The starting design is a nanobody modelled against the bacterial divalent-cation tolerance protein CutA. Its CDR2 and nearby framework lie on the target's helices, while CDR3 runs along a target loop and reaches a strand.

Target: MPQLLIYITASSPDEALAIGETLVGERLAACVNILPGMISMYWWQGEVQQDEECVLIAKTRDTQVESLIARVKELHSYDCPCVVALPIEKGNPAFLQWIDEQTG

Starting design: QVQLVESGGALVQPGGSLRLSCAASGRPFSEFLMRWYRQAPGKEREWVAWINESRSSGMYEDSVKGRFTISRDDARNTVYLQMNSLKPEDTAVYYCAAVLRMRFRGDIYWGQGTQVTVSS

Residues are numbered sequentially along each chain, not by an antibody scheme. The binder's Trp47 and Trp50 rest near target Asp14 and Ala18, and binder residues 101 to 105 meet the target's His76 to Cys80 loop and Trp44.

All structures here are computer models, and all binding effects are predicted from them rather than measured. Each candidate is made from the working design, initially the start, and replaces it only by scoring above it.

## Candidate 1

Binder Trp50 lies against target Asp14, Glu15 and Ala18, and binder Phe104 against target Trp44 and Cys80. What does W50H/F104V do?

Prediction: Computed binding goes down sharply, and the model cannot place the binder reliably. Both side chains shrink, probably giving up packing, but their effects cannot be separated.

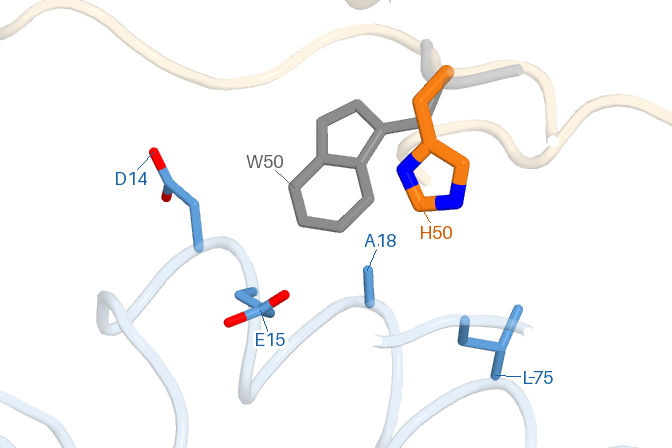
W50H is overlaid on the earlier pose, with the old side chain gray, the new one orange, and target Asp14, Glu15, Ala18 and Leu75 blue. Only one of the repeated predictions is pictured each time, with dashes for its possible hydrogen bonds; the discussion ignores those that don't recur across predictions.

## Candidate 2

In CDR3, Arg101 hydrogen-bonds to the backbone of target His76 and lies along Ser77, Tyr78 and Asp79. How does R101Y fare?

Prediction: It is far less likely to bind, by the model, and its position is uncertain. A rigid ring probably cannot copy arginine's flexible reach to the target backbone.

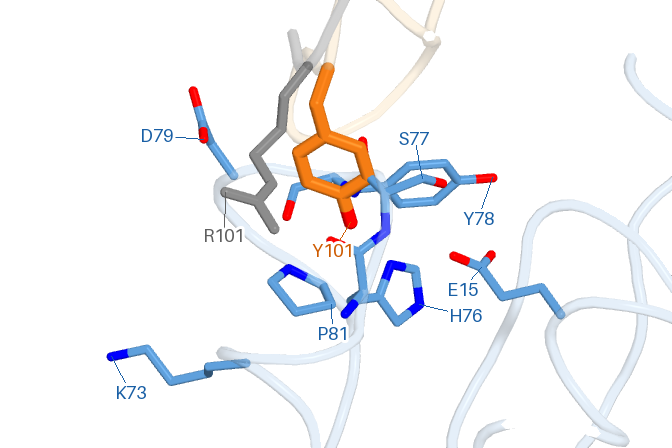
R101Y is overlaid on the earlier pose near target His76, Ser77, Tyr78 and Asp79.

## Candidate 3

CDR1's Arg35 only grazes target Leu75 and Ser77, while binder Arg101 bonds to target His76. What follows from R35K/R101D?

Prediction: The predicted loss is large, with no dependable structure. Aspartate at 101 would put negative charge near target Asp79, though R35K may contribute too.

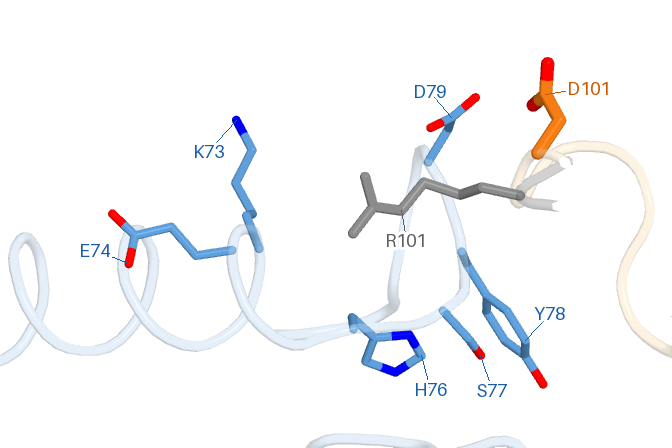
R101D is shown on the earlier pose beside target Glu74, His76 and Asp79.

## Candidate 4

Arg105, further along CDR3, leans on target Trp44. What happens with R105L?

Prediction: This candidate scores far below the working design, and no clear binding mode emerges. Leucine is shorter and uncharged, so hydrophobic contact alone seems insufficient here.

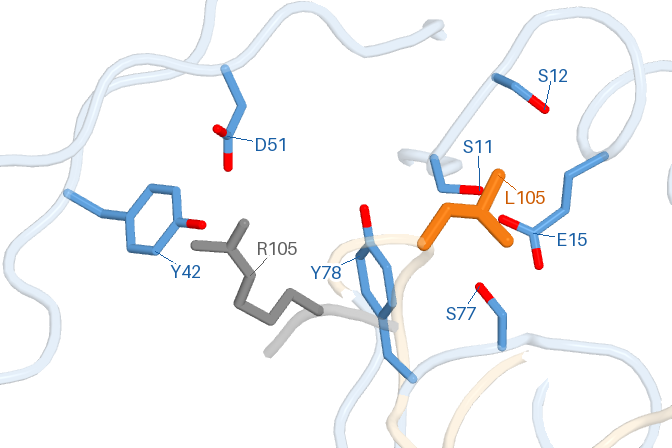
R105L is laid onto the earlier pose near target Tyr42, Asp51 and Tyr78.

## Candidate 5

R105Y puts an aromatic ring where binder Arg105 meets target Trp44. How does it compare?

Prediction: Predicted binding is much weaker, and the new contacts are unresolved. Together with R105L, this suggests that arginine's charge or reach matters.

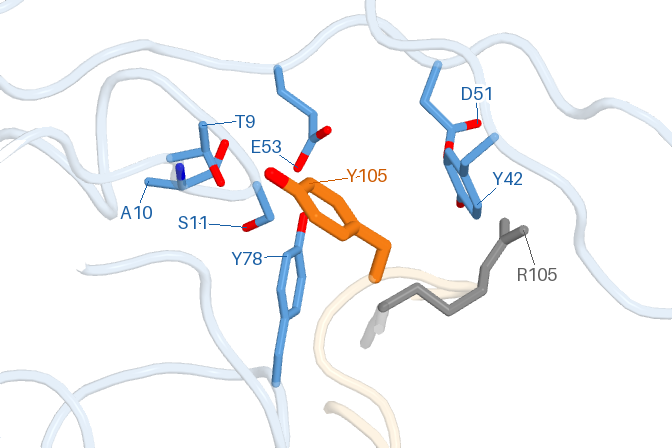
R105Y appears on the earlier pose among target Tyr42, Asp51, Glu53 and Tyr78.

## Candidate 6

CDR3's Met102 touches target Trp44 and pairs its backbone with target Asp79, while binder Phe104 touches target Trp44 and Cys80. What does M102Y/F104I bring?

Prediction: It brings a large predicted loss and no trustworthy placement. Reshaping both side chains may spoil the fit around Trp44, but neither can be singled out.

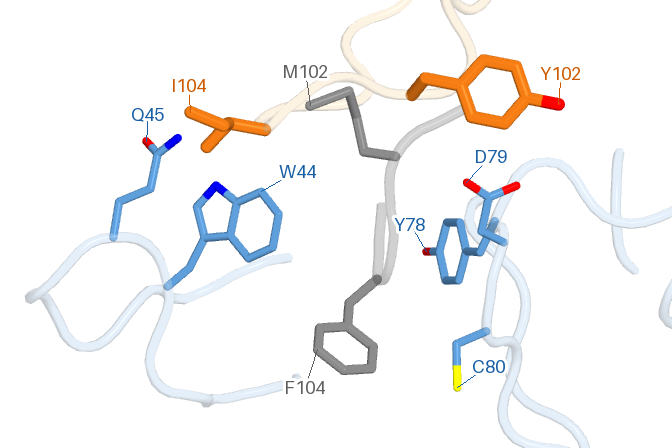
M102Y/F104I is overlaid on the earlier pose near target Trp44, Asp79 and Cys80.

## Candidate 7

CDR2's Asn52 hydrogen-bonds to the backbone of target Glu74. What is the effect of N52F?

Prediction: Computed binding falls steeply, leaving the pose in doubt. Phenylalanine cannot donate that hydrogen bond, and its ring may crowd the helix.

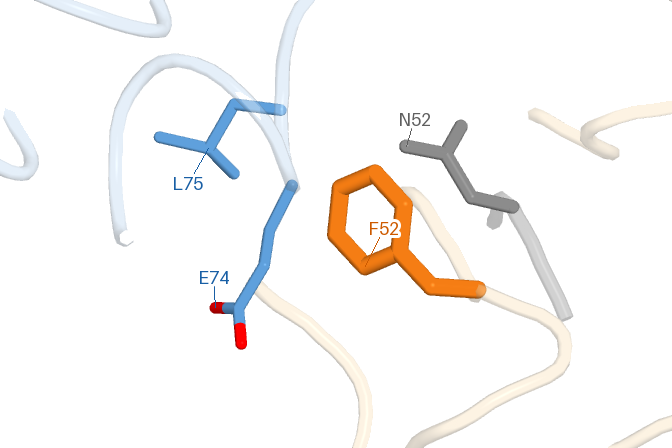
N52F is shown beside target Glu74 and Leu75.

## Candidate 8

CDR3's Arg103 pairs with target Cys80, backbone to backbone. How does R103W score?

Prediction: It scores far below the working design and finds no settled position. A backbone bond does not explain this, although the bulky ring might alter the loop's shape.

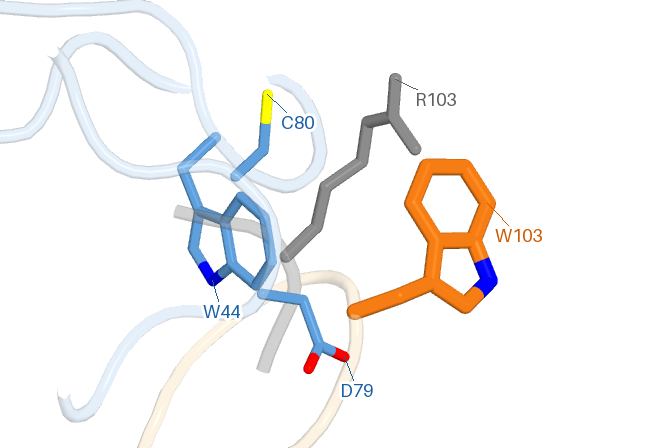
R103W is laid onto the earlier pose near target Trp44, Asp79 and Cys80.

## Candidate 9

CDR2's Gly58 makes no consistent contact, while binder Met102 meets target Trp44 and the Asp79 backbone. What does G58T/M102K do?

Prediction: Predicted binding is stronger, and both mutations enter the working design. Thr58 forms a backbone hydrogen bond with target Arg71. Lys102 keeps the Asp79 bond but leaves Trp44.

Other binder residues adjust. Leu33 shifts from target Ser77 to Leu75, Arg35 bonds to the Leu75 backbone, and Tyr37 bonds to target Asp14, which binder Trp47 and Trp50 release. Threonine may steady CDR2, and lysine may suit the acidic Asp79, but neither is tested alone.

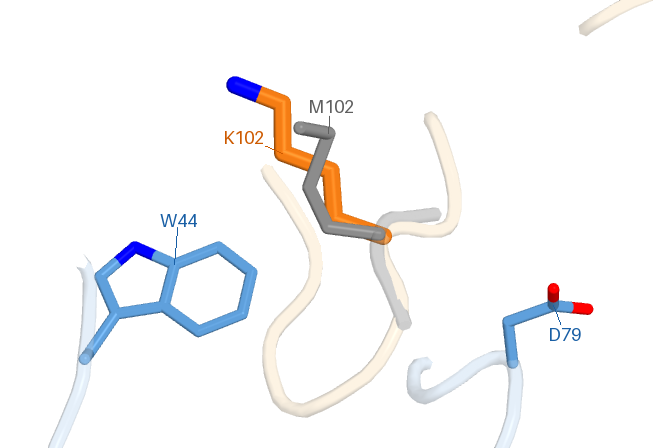
M102K is shown with target Trp44 and Asp79.

## Candidate 10

CDR2's Met59 now rests on target Thr22 and Leu75. Which way does M59L move things?

Prediction: Computed binding goes down. Leucine keeps both contacts and adds target Ala18, and binder Arg101 gains packing against target Ser77. These contacts do not explain the drop, though unbranched methionine may fit more comfortably.

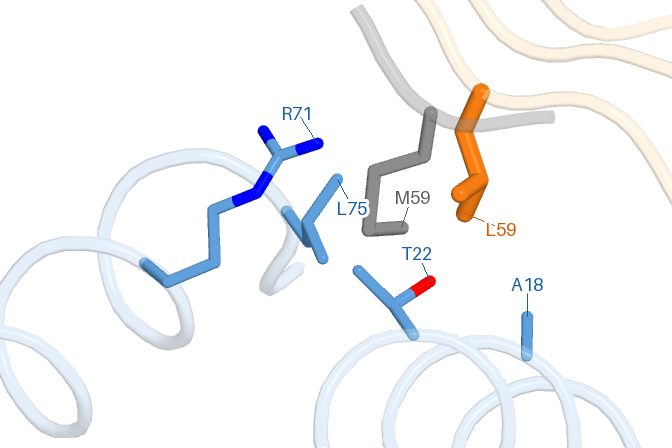
M59L is shown among target Ala18, Thr22, Arg71 and Leu75.

## Candidate 11

Binder Arg35 now forms a salt bridge with target Glu15 and bonds to the Leu75 backbone, while binder Thr58 bonds to target Arg71. What comes of R35Q/T58W?

Prediction: The pair is much less likely to bind, by the model, which offers no firm arrangement. Neutral glutamine cannot keep the salt bridge, and tryptophan may also be too bulky.

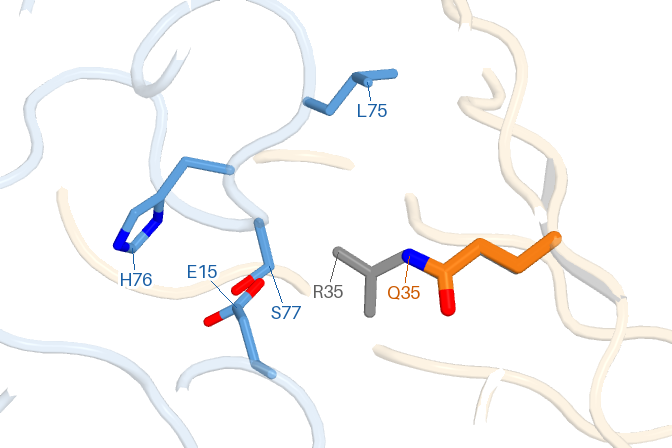
R35Q is overlaid on the earlier pose near target Glu15 and Leu75.

## Candidate 12

Binder Phe104 sits against target Trp44 and Cys80. What does F104L change?

Prediction: A large predicted loss follows, without a reliable interface to inspect. Leucine is also hydrophobic, so the flat aromatic ring is probably what counts, consistent with the earlier pairs carrying valine and isoleucine.

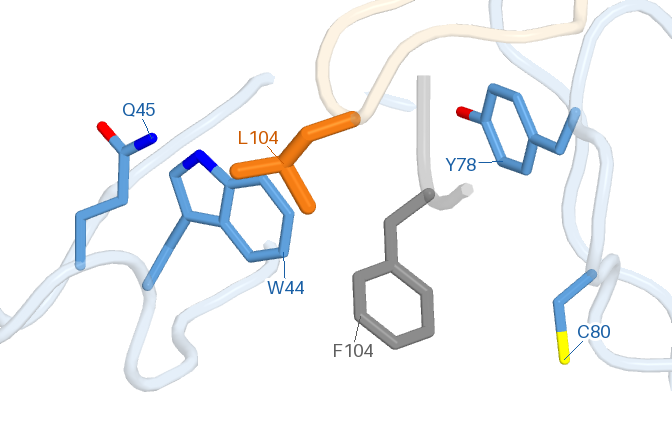
F104L appears on the earlier pose beside target Trp44, Tyr78 and Cys80.

## Candidate 13

R35L alone replaces the binder arginine that links target Glu15 and Leu75. How does it fare?

Prediction: Predicted binding is far weaker, and the docking is unclear. Leucine's side chain can make neither polar interaction, which suggests that Arg35 is an anchor.

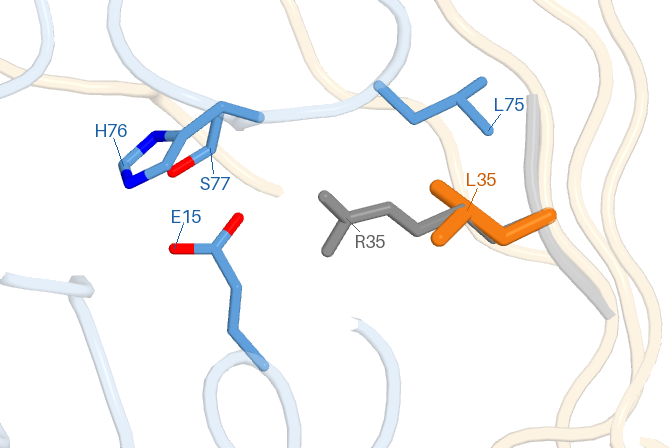
R35L is laid onto the earlier pose near target Glu15, Leu75 and Ser77.

## Candidate 14

Binder Arg103 now pairs its backbone with those of target Asp79 and Cys80. What happens when R103D reverses its charge?

Prediction: Computed binding drops heavily. Asp103 keeps those bonds and touches target Trp44, but binder Lys102 loses its backbone bond to Asp79. Repulsion from Asp79 may disturb the loop, as tryptophan's bulk might in R103W.

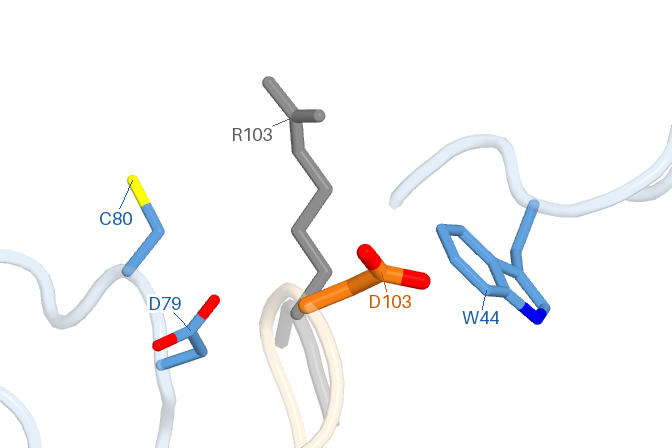
R103D is shown with target Trp44, Asp79 and Cys80.

## Candidate 15

CDR2's Arg55 has no lasting contact with the target. What does R55G do?

Prediction: It scores above the working design and is carried forward. Glycine makes no lasting contact either, so the contacts offer no explanation. Its backbone freedom may ease the CDR2 turn.

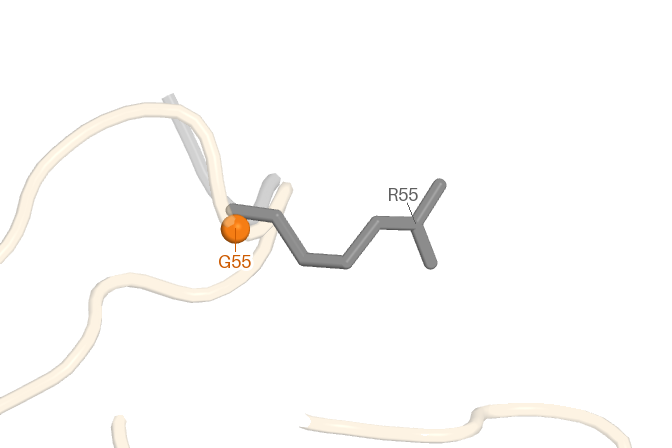
R55G is shown with no target residue close enough to draw.

## Candidate 16

Binder Trp50 now covers target Glu15, Ala18 and Leu75, while binder Arg105 touches target Tyr78 and forms a salt bridge with Asp51. How does W50M/R105Y compare?

Prediction: It is far less likely to bind, by the model, and its orientation is unsettled. Tyrosine cannot form the salt bridge, and R105Y gives a large predicted loss alone in candidate 5, so the cost of W50M is unknown.

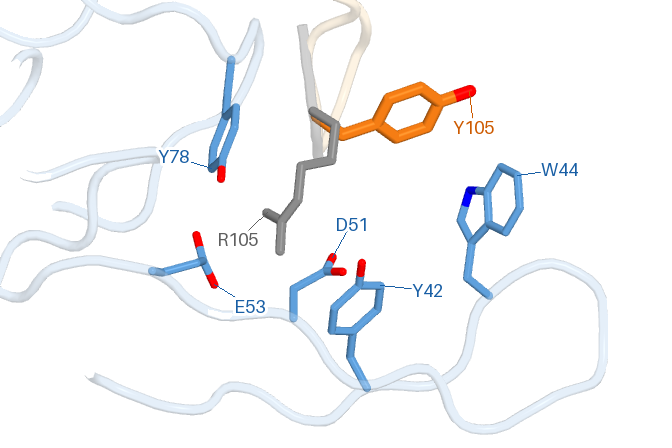
R105Y is shown among target Tyr42, Trp44, Asp51 and Tyr78.

## Candidate 17

Binder Arg103 shares a backbone bond with target Cys80, and binder Phe104 lies on target Trp44. What follows from R103L/F104T?

Prediction: Computed binding goes far down, with no credible pose. Losing the charge, the ring or both could be responsible, since single mutations at each position also score poorly.

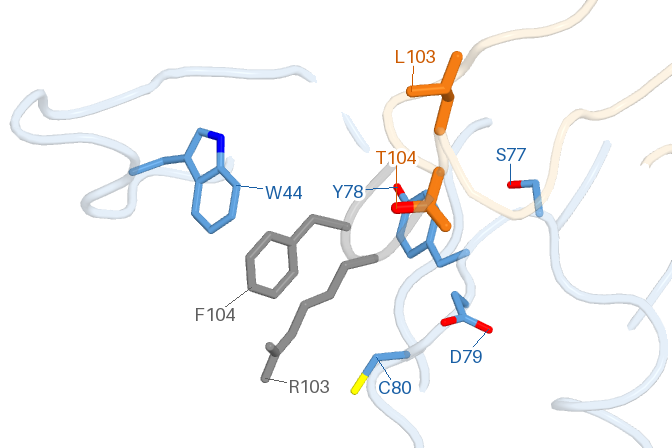
R103L/F104T is overlaid on the earlier pose near target Trp44, Asp79 and Cys80.

## Candidate 18

Binder Arg101 now hydrogen-bonds to the backbones of target Lys73, Glu74 and His76, and touches Ser77 and Asp79. What is the effect of R101T?

Prediction: Predicted binding is much weaker, and the complex is poorly defined. Arginine appears to cap the exposed carbonyls at the end of a target helix, a role that threonine, tyrosine and aspartate are all unlikely to fill.

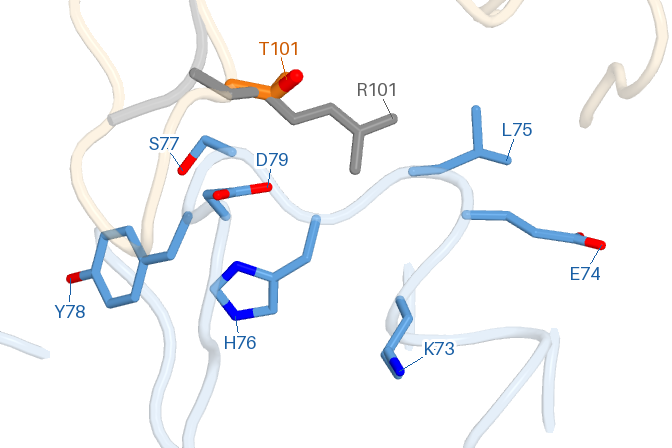
R101T appears on the earlier pose beside target Lys73, Glu74, His76 and Asp79.

## Candidate 19

CDR3's Gly106 just brushes target Ser77 and Tyr78. How does G106P score?

Prediction: It gives a predicted gain and is kept. Proline nestles against target Ser11, Ser77 and Tyr78. Binder Asn52 gains packing with target Leu75, as does binder Arg101 with target Tyr78, and binder Lys102 adds a backbone bond to target Ser77. Bonds from binder Ser57 to target Arg71 and from binder Arg103 to target Cys80 are lost. Proline probably fills a gap while stiffening the loop.

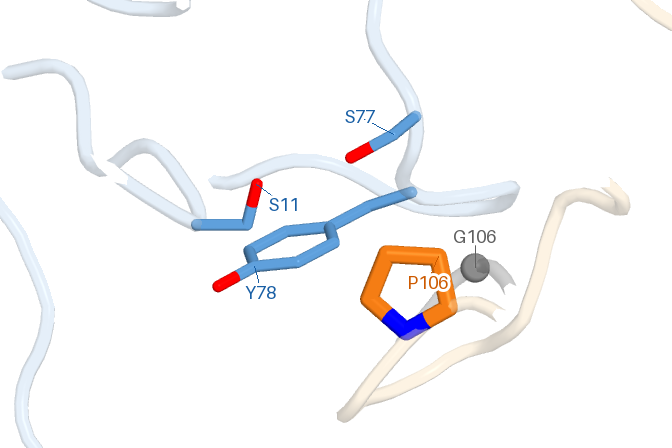
G106P is shown with target Ser11, Ser77 and Tyr78.

## What CutA wants from a binder

The best design overall is candidate 19, carrying R55G/G58T/M102K/G106P. Its predicted binding is far stronger than the start's, and its interface is modelled with confidence.

Final design: QVQLVESGGALVQPGGSLRLSCAASGRPFSEFLMRWYRQAPGKEREWVAWINESGSSTMYEDSVKGRFTISRDDARNTVYLQMNSLKPEDTAVYYCAAVLRKRFRPDIYWGQGTQVTVSS

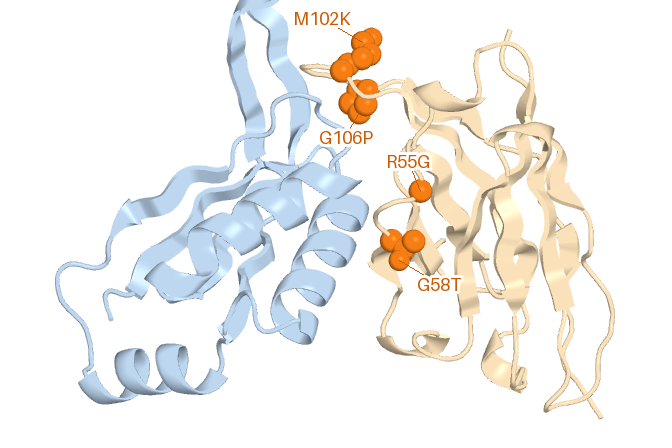
The final complex shows the target in pale blue and the binder in pale orange, with side chains that differ from the start as orange spheres.

The predictions favor arginine at particular binder positions: 35 for a salt bridge with target Glu15, 101 for the target backbone at Lys73, Glu74 and His76, and 105 for target Asp51 and Gln49. They also favor arginine at 103, where CDR3 follows the target loop through backbone hydrogen bonds.

For packing, they favor aromatic Phe104 against target Tyr42 and Trp44, flexible Met59 against target Thr22 and Leu75, and compact Pro106 beside target Tyr78. Binder Trp47 and Trp50 cover the helix around target Ala18, though neither is mutated alone. In the binder's loops, Gly55 is preferred to arginine, and Thr58 and Lys102 are supported as a pair.

The predictions argue against replacing those interface arginines, putting acidic side chains near target Asp79, trading the ring at binder position 104 for an aliphatic group, or placing large aromatics at binder positions 52 and 103. Added contact alone is not enough, as M59L touches more of the target and still scores lower.